# Nanobody substitutions against a Streptomyces peptidase inhibitor

The target, a peptidase inhibitor from Streptomyces: MKRKLALATGALSLSVTALVGFGPTAQADNGACPANSFCLFQHDNYEGGRAVFTKTTRHLGDHKFSNGVKVGDNASSMINNMGKAVALYEHGDCTGKHYNAAKESSDRDFSNNGFDNIASCLVVS

The starting nanobody, numbered sequentially rather than by an antibody scheme: DVQLQASGGGSVQAGGSLRLSCVASQNISRFHAMGWYRQVPGSQRERVALIDNQGTDYAGSVEGRFTISRDNAKNSIYLQMNNLKPEDSAVYYCRAIYRGVYWGQGTQVTVSS

The two are predicted to dock like this:
Amino acid sequence: MKRKLALATGALSLSVTALVGFGPTAQADNGACPANSFCLFQHDNYEGGRAVFTKTTRHLGDHKFSNGVKVGDNASSMINNMGKAVALYEHGDCTGKHYNAAKESSDRDFSNNGFDNIASCLVVS
Amino acid sequence: DVQLQASGGGSVQAGGSLRLSCVASQNISRFHAMGWYRQVPGSQRERVALIDNQGTDYAGSVEGRFTISRDNAKNSIYLQMNNLKPEDSAVYYCRAIYRGVYWGQGTQVTVSS
């Protein structure tokens, strides 16, 4: 006559399952910027979509962040993990206003340098 | 290859204070940024505070109440949380940006009314 208890604890196994569900996602972030790479991020603070480059790349409007948003005119922060400086340009043909990213540097907010949502070309020195 | 260990969570009443600590296994002066994120069940992690070579940045909901700081000699960052509110209750995670993105284990903060 005492079987009711075990079935009520079925909810406990559900609770345990919920706790485990977040582990891989929390650790499986794709890295901010690989070694020897230049990275652009859609939002300030290295957040949002990420685009990774290893060489001079024109017409960033033809490239997409990891979340599918167009890169050109939509980048707000950067990490330069290259051993070389990278120049960013306003226009896709690498003309116009420019921004110099020193080797091994980062900028969490391009608006501090008047370059938010502007980059459409990058040139690796 | 970067390990982060967060601590200092606990239970406090509204209006109280807590100080979170996060110690890194490497020299944090080489990191591009470190920060604190928080998560309540069923929601995405949200940025709370970030510190880098350009200074600090805060989520609007905590600005003026929380202060992030860095001690390079101890390879640590801290989050001083003052005037705590029930909506600050969450699991808090330390994050570092170097060659990759690294997360610490969460520390629970619970603020009761």
């Amino acid at each position: 006559m005492k079987r009711k208890l075990a079935l009520a604890t079925g909810a406990l196994s559900l609770s345990v399952t919920a706790l485990v569900g977040f582990g891989p996602t929390a650790q499986a972030d794709n890295g901010a910027c690989p070694a020897n790479s230049f990275c652009l991020f859609q939002h300030d603070n290295y957040e949002g979509g990420r685009a990774v480059f290893t060489k001079t790349t024109r017409h960033l409007g033809d490239h997409k962040f990891s979340n599918g948003v167009k890169v050109g005119d939509n980048a707000s922060s950067m990490i330069n993990n290259m051993g070389k400086a990278v120049a960013l340009y306003e226009h896709g043909d690498c003309t116009g206003k420019h921004y110099n990213a020193a080797k091994e540097s980062s900028d969490r907010d391009f608006s501090n340098n008047g370059f938010d949502n502007i980059a459409s070309c990058l040139v690796v020195s | 290859d970067v390990q982060l260990q967060a601590s200092g969570g606990g239970s406090v009443q509204a209006g109280g204070s807590l100080r979170l600590s996060c110690v890194a296994s490497q020299n944090i002066s080489r990191f591009h940024a470190m920060g604190w994120y928080r998560q309540v069940p069923g929601s995405q992690r949200e940025r709370v505070a970030l510190i880098d070579n350009q200074g600090t940045d805060y989520a609007g909901s905590v600005e003026g109440r929380f202060t992030i700081s860095r001690d390079n000699a101890k390879n640590s960052i801290y989050l001083q949380m003052n005037n705590l509110k029930p909506e600050d209750s969450a699991v808090y995670y330390c994050r570092a940006i170097y060659r990759g993105v690294y997360w610490g284990q969460g520390t629970q903060v619970t603020v009761s009314s």

All structures and outcomes described here came from prediction, and none was measured.

## The CDR3 loop

The first round made the substitution Arg99Tyr in the binder's CDR3, and the modelled interface improved. Arg99 had packed against the target's Ala35. In a shifted pose, Tyr99 kept that contact, also packed against target Asn81, and formed a backbone-to-backbone hydrogen bond with target Cys33. A flat ring may have suited this uncharged patch better than a flexible, charged chain. This design became the incumbent, the best so far and the basis for further substitutions.

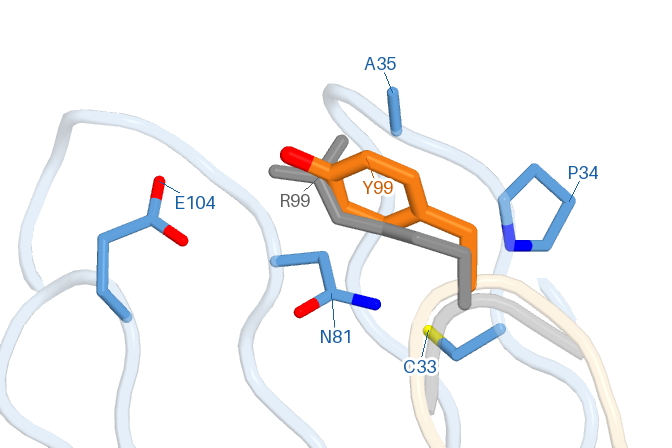
Arg99Tyr near target Cys33, Ala35 and Asn81, with the old side chain in gray, the new one in orange and target residues in blue. Dashes in these pictures mark polar contacts in a single prediction; the discussion ignores those that don't recur across predictions.

Val101Phe, further along the loop, had a positive predicted effect and was carried forward. The pose moved, but phenylalanine lay against the same target residues as valine had, Gly31 and Ala32. Such small residues leave the backbone exposed, and a broad ring probably covered that surface more fully.

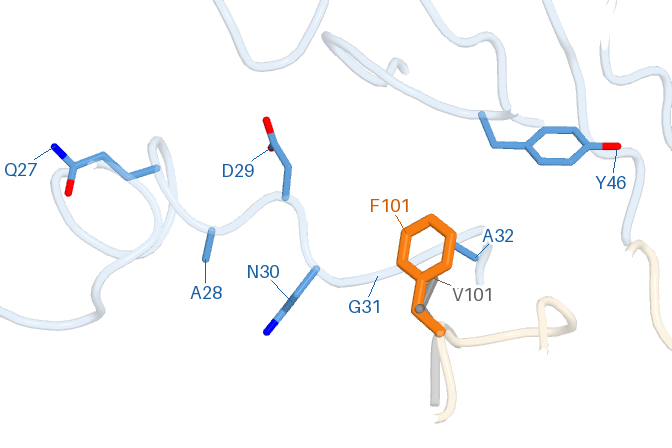
Val101Phe beside the target stretch from Gln27 to Ala32, with target Tyr46 also drawn.

With Phe101Leu, the modelled interface deteriorated sharply, so Phe101 stayed. The binder shifted, and where the ring had packed on target Gly31 and Ala32, leucine only grazed them and the neighbouring Ala28 and Asp29. Since leucine is also hydrophobic, the ring's size and flatness appeared to matter.

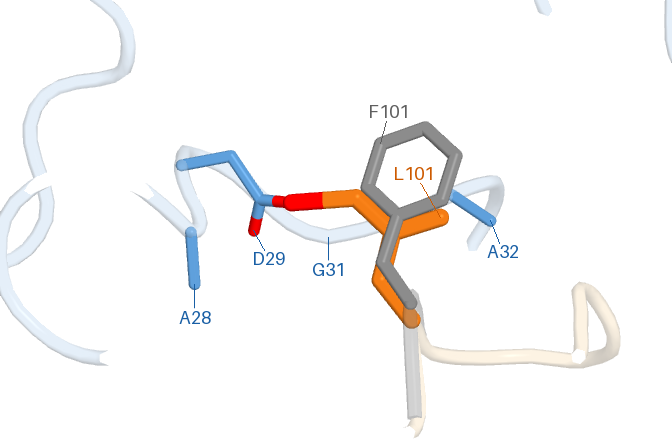
Phe101Leu with target Ala28, Asp29, Gly31 and Ala32, the old binder superposed on the new pose.

## CDR2 and CDR3

Asp57Asn, in CDR2, left the modelled interface about as good as before, and the incumbent stood. Asp57 had hydrogen-bonded to target Asn45, whereas asparagine, in a shifted pose, merely brushed Asn45 and Arg108. Neither that bond nor the negative charge seemed essential.

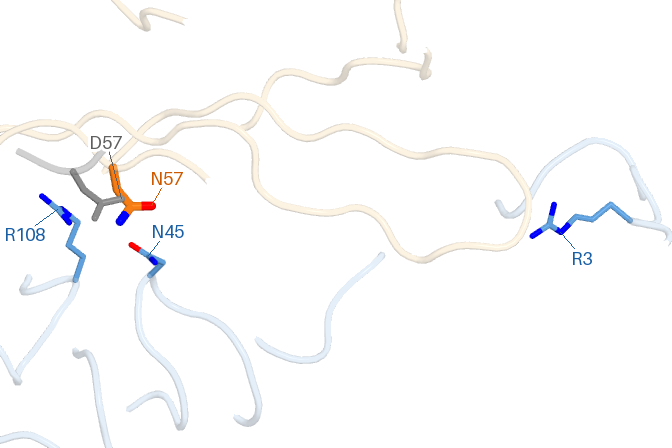
Asp57Asn with target Arg3, Asn45 and Arg108.

The predicted effect of Tyr99Leu, back in CDR3, was negative. The pose changed, and leucine retained the backbone bond to target Cys33 and the packing on Ala35 but lost the packing on Asn81. The shorter, branched side chain apparently spanned less of the patch. Tyr99 was kept.

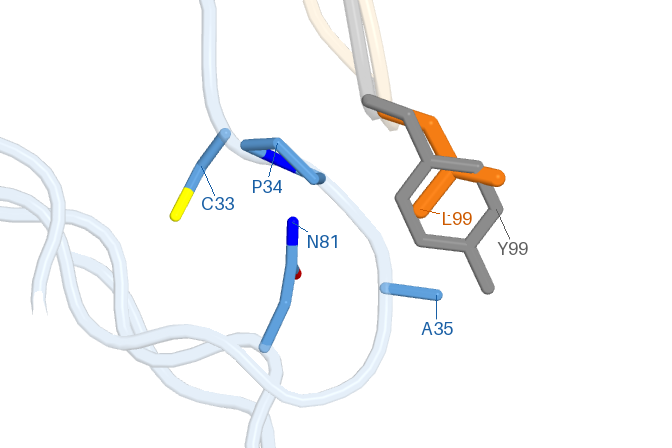
Tyr99Leu near target Cys33, Pro34, Ala35 and Asn81, with the old binder overlaid on the new pose.

Tyr99Met also made the modelled interface deteriorate and was dropped. Methionine preserved tyrosine's contacts with target Cys33, Ala35 and Asn81, so reaching Asn81 was not sufficient. As the pose shifted, binder Phe101 traded its packing on target Gly31 for Asp29. Taken with the arginine and leucine results, this suggested that a rigid ring at position 99 seated the loop better than a flexible chain.

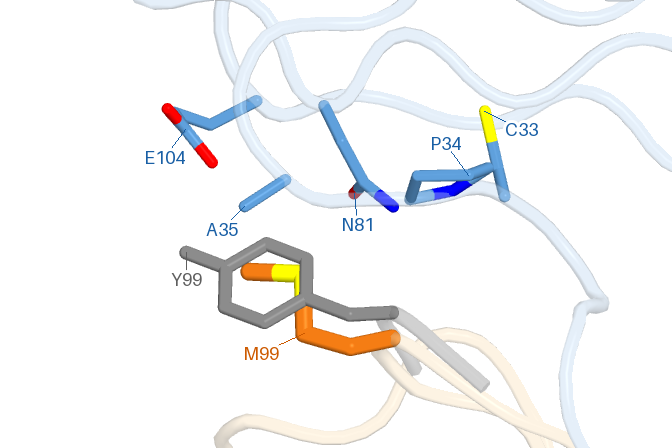
Tyr99Met with target Cys33, Pro34, Ala35, Asn81 and Glu104.

Ala59Gly, in CDR2, had an essentially neutral predicted effect and was not adopted. The pose moved, but neither residue made lasting contact with the target, so the deleted methyl group had probably contributed little.

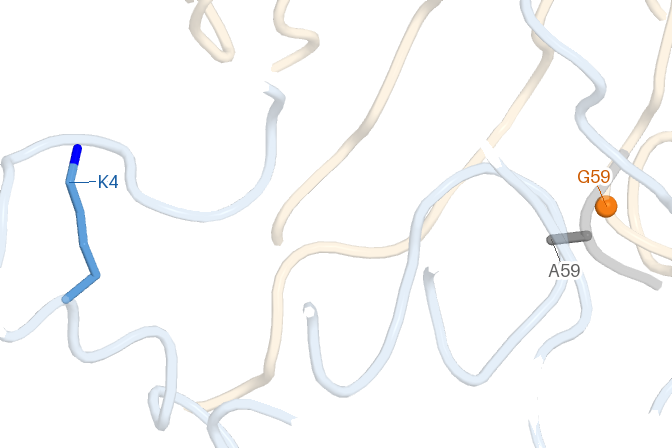
Ala59Gly with target Lys4.

Under Asp57Tyr, the modelled interface deteriorated, and the incumbent remained. The hydrogen bond to target Asn45 disappeared, and in the altered pose tyrosine made only glancing contact with target Arg108. Asparagine had lost the same bond without evident cost, so the likelier problem was a bulky ring with nowhere to pack.

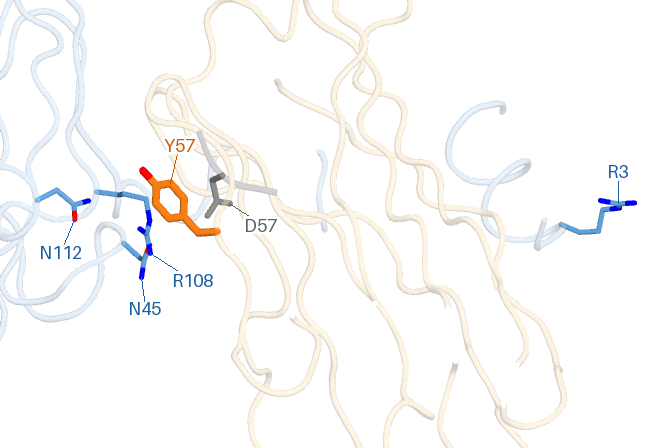
Asp57Tyr among target Arg3, Asn45, Arg108 and Asn112.

## CDR1 and CDR2

His32Phe, in CDR1, had a strongly negative predicted effect and was discarded. His32 had packed against target Ile79 and Ser106 while hydrogen-bonding to Asn81 and Ser106. With phenylalanine, the binder could not be placed reliably, leaving no new contacts to interpret. Histidine's ring nitrogens can donate and accept hydrogen bonds, which a phenyl ring cannot match, so this site plausibly needed polarity as well as shape.

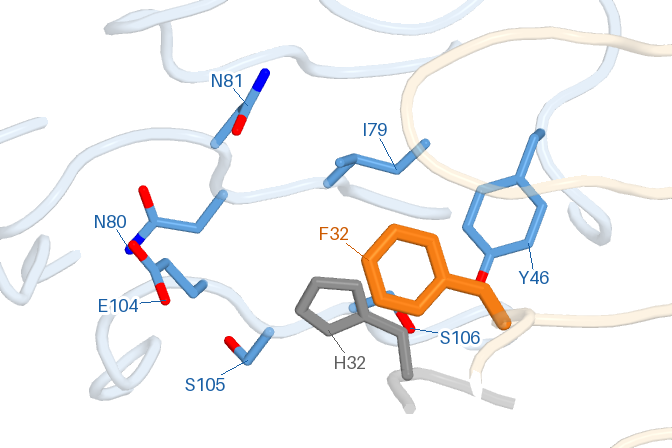
His32Phe with target Tyr46, Ile79 to Asn81, and Glu104 to Ser106.

The next round tested Asp52Ser in CDR2, and the modelled interface deteriorated. Asp52 had formed a salt bridge with target Arg108, a residue that the short, neutral serine scarcely reached. In the shifted pose, binder Asp57 took up a salt bridge with Arg108 instead, apparently without making up the loss. Asp52 was retained.

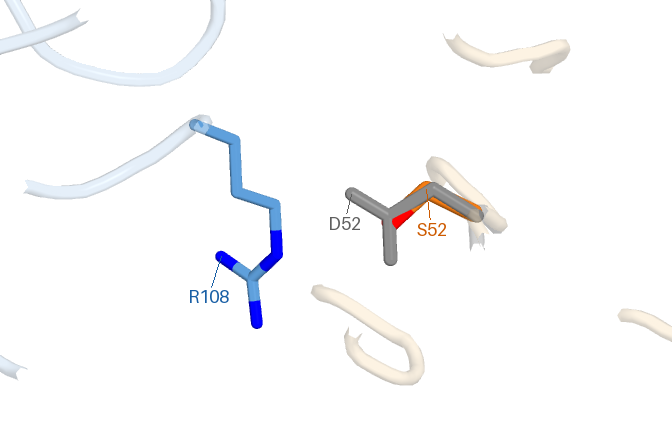
Asp52Ser beside target Arg108, with the old binder superposed on the new pose.

## CDR3 and its neighbouring loops

Tyr99Met + Phe101Ile produced a large negative predicted effect, and neither was kept. The pose shifted, with Met99 again holding tyrosine's contacts to target Cys33, Ala35 and Asn81. Ile101 gave up the ring's packing on target Gly31 and Ala32, only skimming them along with Asn30 and Tyr46. Methionine alone had cost less, which suggested that losing Phe101 added to the damage.

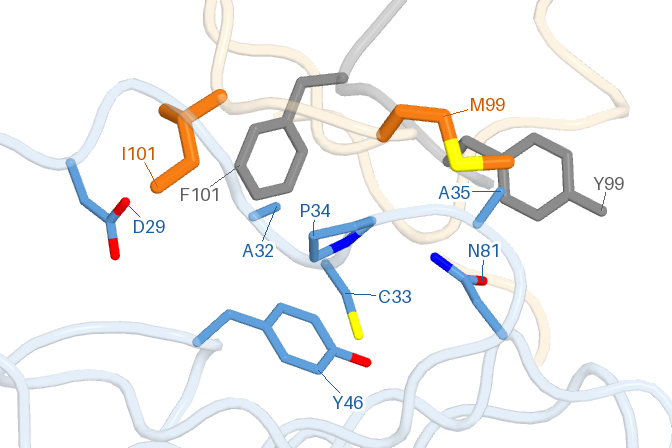
Tyr99Met + Phe101Ile with target Asp29, Ala32 to Ala35, Tyr46 and Asn81.

For Ile97Leu, in CDR3, the predicted effect was negative, so isoleucine stayed. Ile97 had packed on target Tyr46, and leucine, in a changed pose, packed on both Tyr46 and Ile79. The contacts therefore did not explain the result. Isoleucine branches closer to the backbone and may have held the base of the loop in a more suitable shape.

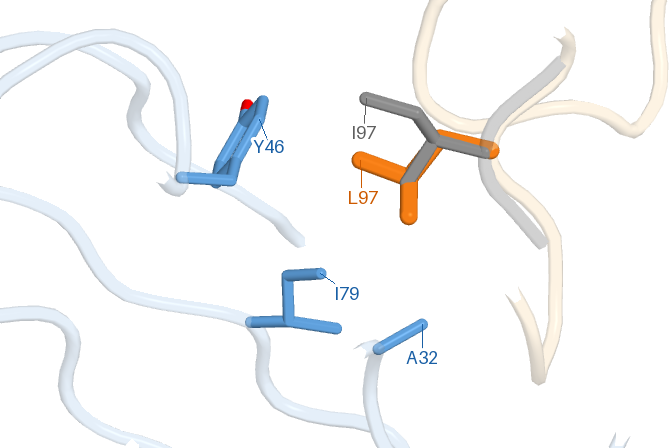
Ile97Leu with target Ala32, Tyr46 and Ile79, the old binder overlaid on the new pose.

The modelled interface deteriorated severely with Ala33Pro + Tyr99Leu, and the pair was rejected. In the incumbent, Ala33 of CDR1 had lightly touched target Tyr46, while Tyr99 engaged Cys33, Ala35 and Asn81. The variant yielded no dependable pose. Leucine alone had been less harmful, which pointed to proline or to the combination. Proline restricts the backbone and removes its amide hydrogen, and might thus have disturbed the adjacent binder His32.

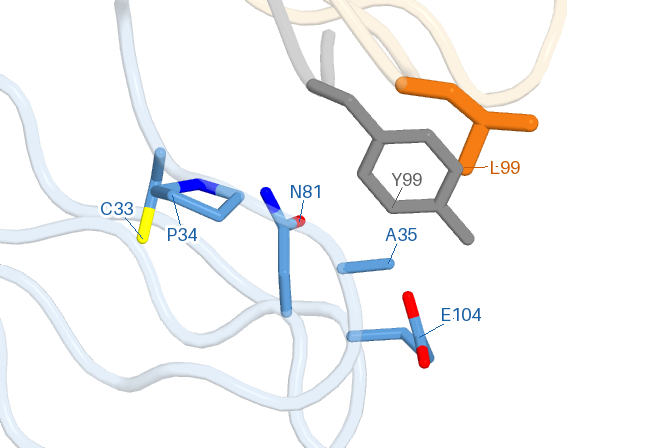
Tyr99Leu near target Cys33, Ala35 and Asn81, with the variant superposed on the earlier design's pose.

Tyr98Phe, in CDR3, made no appreciable difference to the modelled interface, and the incumbent was unchanged. Although the pose moved, both residues sat at the fringe of target Ala32, Cys33 and Asn81. The tyrosine hydroxyl seemed to have no important role.

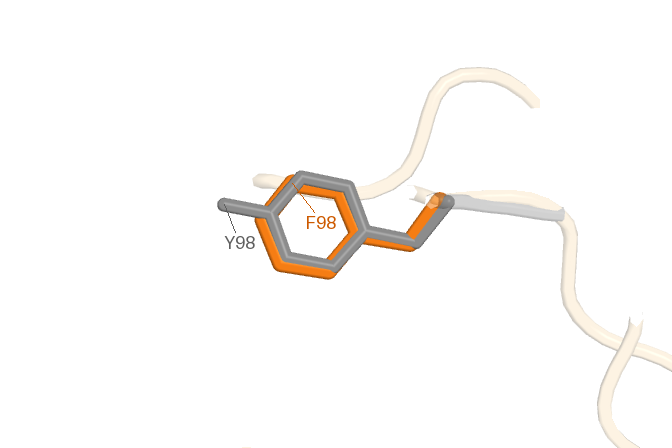
Tyr98Phe with the old binder overlaid on the new pose and no target residue near enough to draw.

Tyr98Arg had a positive predicted effect and gave a new incumbent. The pose shifted, and in place of tyrosine's faint contacts, the backbone of Arg98 hydrogen-bonded to target Asn81. Arginine formed no salt bridge, so the gain could not be assigned to a charge pair. The new side chain may instead have let the loop settle with its backbone better placed.

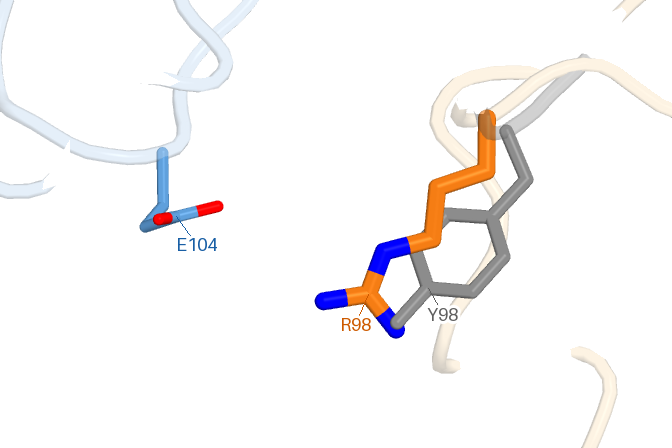
Tyr98Arg with target Glu104, the old binder superposed on the new pose.

With Asp57Thr + Gly100Glu, in CDR2 and CDR3 respectively, the modelled interface improved, and both were carried forward. Thr57 lost aspartate's hydrogen bond to target Asn45 and only brushed Asn45 and Arg108. Glu100 grazed target Asn30, Gly31 and Ala32, much as glycine had grazed Asp29 and Ala32.

The more telling changes lay elsewhere in the shifted pose. Binder Tyr99 gained a backbone-to-backbone hydrogen bond with target Ala32, and binder Phe101 gained one with target Asn30. Meanwhile, binder His32 lost its hydrogen bond to target Ser106, and binder Leu50 stopped packing on target Asn45. Closer backbone pairing along CDR3 may have outweighed those losses, but neither substitution was tested alone, so neither could take the credit.

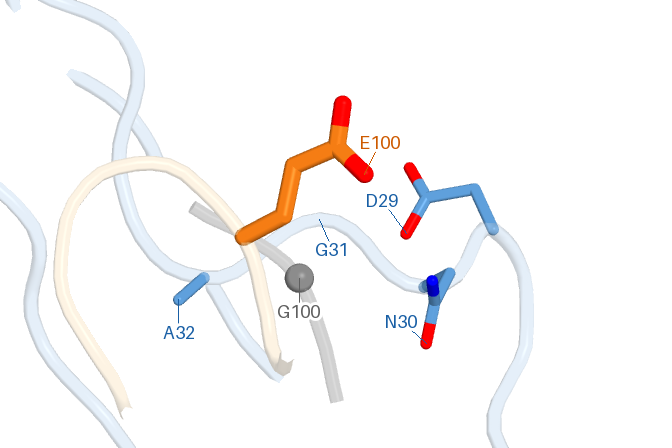
Gly100Glu beside target Asp29, Asn30, Gly31 and Ala32.

## The whole interface

The best design overall carried Asp57Thr + Tyr98Arg + Arg99Tyr + Gly100Glu + Val101Phe. Its modelled interface was greatly improved over the start and was predicted with confidence.

Its sequence: DVQLQASGGGSVQAGGSLRLSCVASQNISRFHAMGWYRQVPGSQRERVALIDNQGTTYAGSVEGRFTISRDNAKNSIYLQMNNLKPEDSAVYYCRAIRYEFYWGQGTQVTVSS

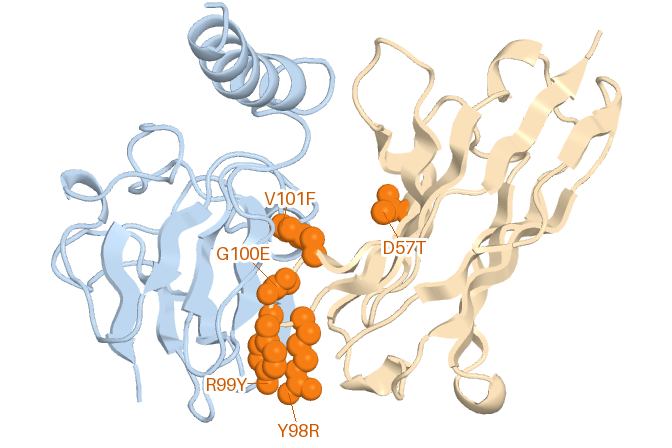
The whole final complex, with the target in pale blue, the binder in pale orange and side chains that differ from the start as orange spheres.

Along the target loop from Asn30 to Ala35, the predictions favored a CDR3 that combined backbone hydrogen bonds with aromatic packing. Binder Tyr99 paired with the backbone of target Ala32 and Cys33 and packed on Ala35 and Asn81. Binder Phe101 paired with target Asn30 and packed on Gly31, Ala32 and Tyr46. Beside them, the preferred residues were Ile97 against target Tyr46 and Arg98, whose backbone bonded to target Asn81.

Elsewhere, the predictions favored polar and charged partners. Binder His32 lay against target Ile79, Ser105 and Ser106 and hydrogen-bonded to Asn81, while the acidic Asp52 formed a salt bridge with target Arg108. Binder Gln54 bonded to target Asp107 and the Arg108 backbone, and framework Arg47 formed a salt bridge with target Glu47, although neither binder position was varied. Position 57 tolerated small polar residues, and position 59 accepted alanine or glycine.

The predictions argued against replacing the rings at binder positions 99 and 101 with aliphatic chains, removing the ring nitrogens at 32 or the acid at 52, and placing tyrosine at 57 or leucine at 97. Proline at 33, seen only in combination, was also suspect. On this evidence, a binder for this target should keep aromatic rings against the small residues of the target loop, a polar ring beside Asn81, and a negative charge facing Arg108.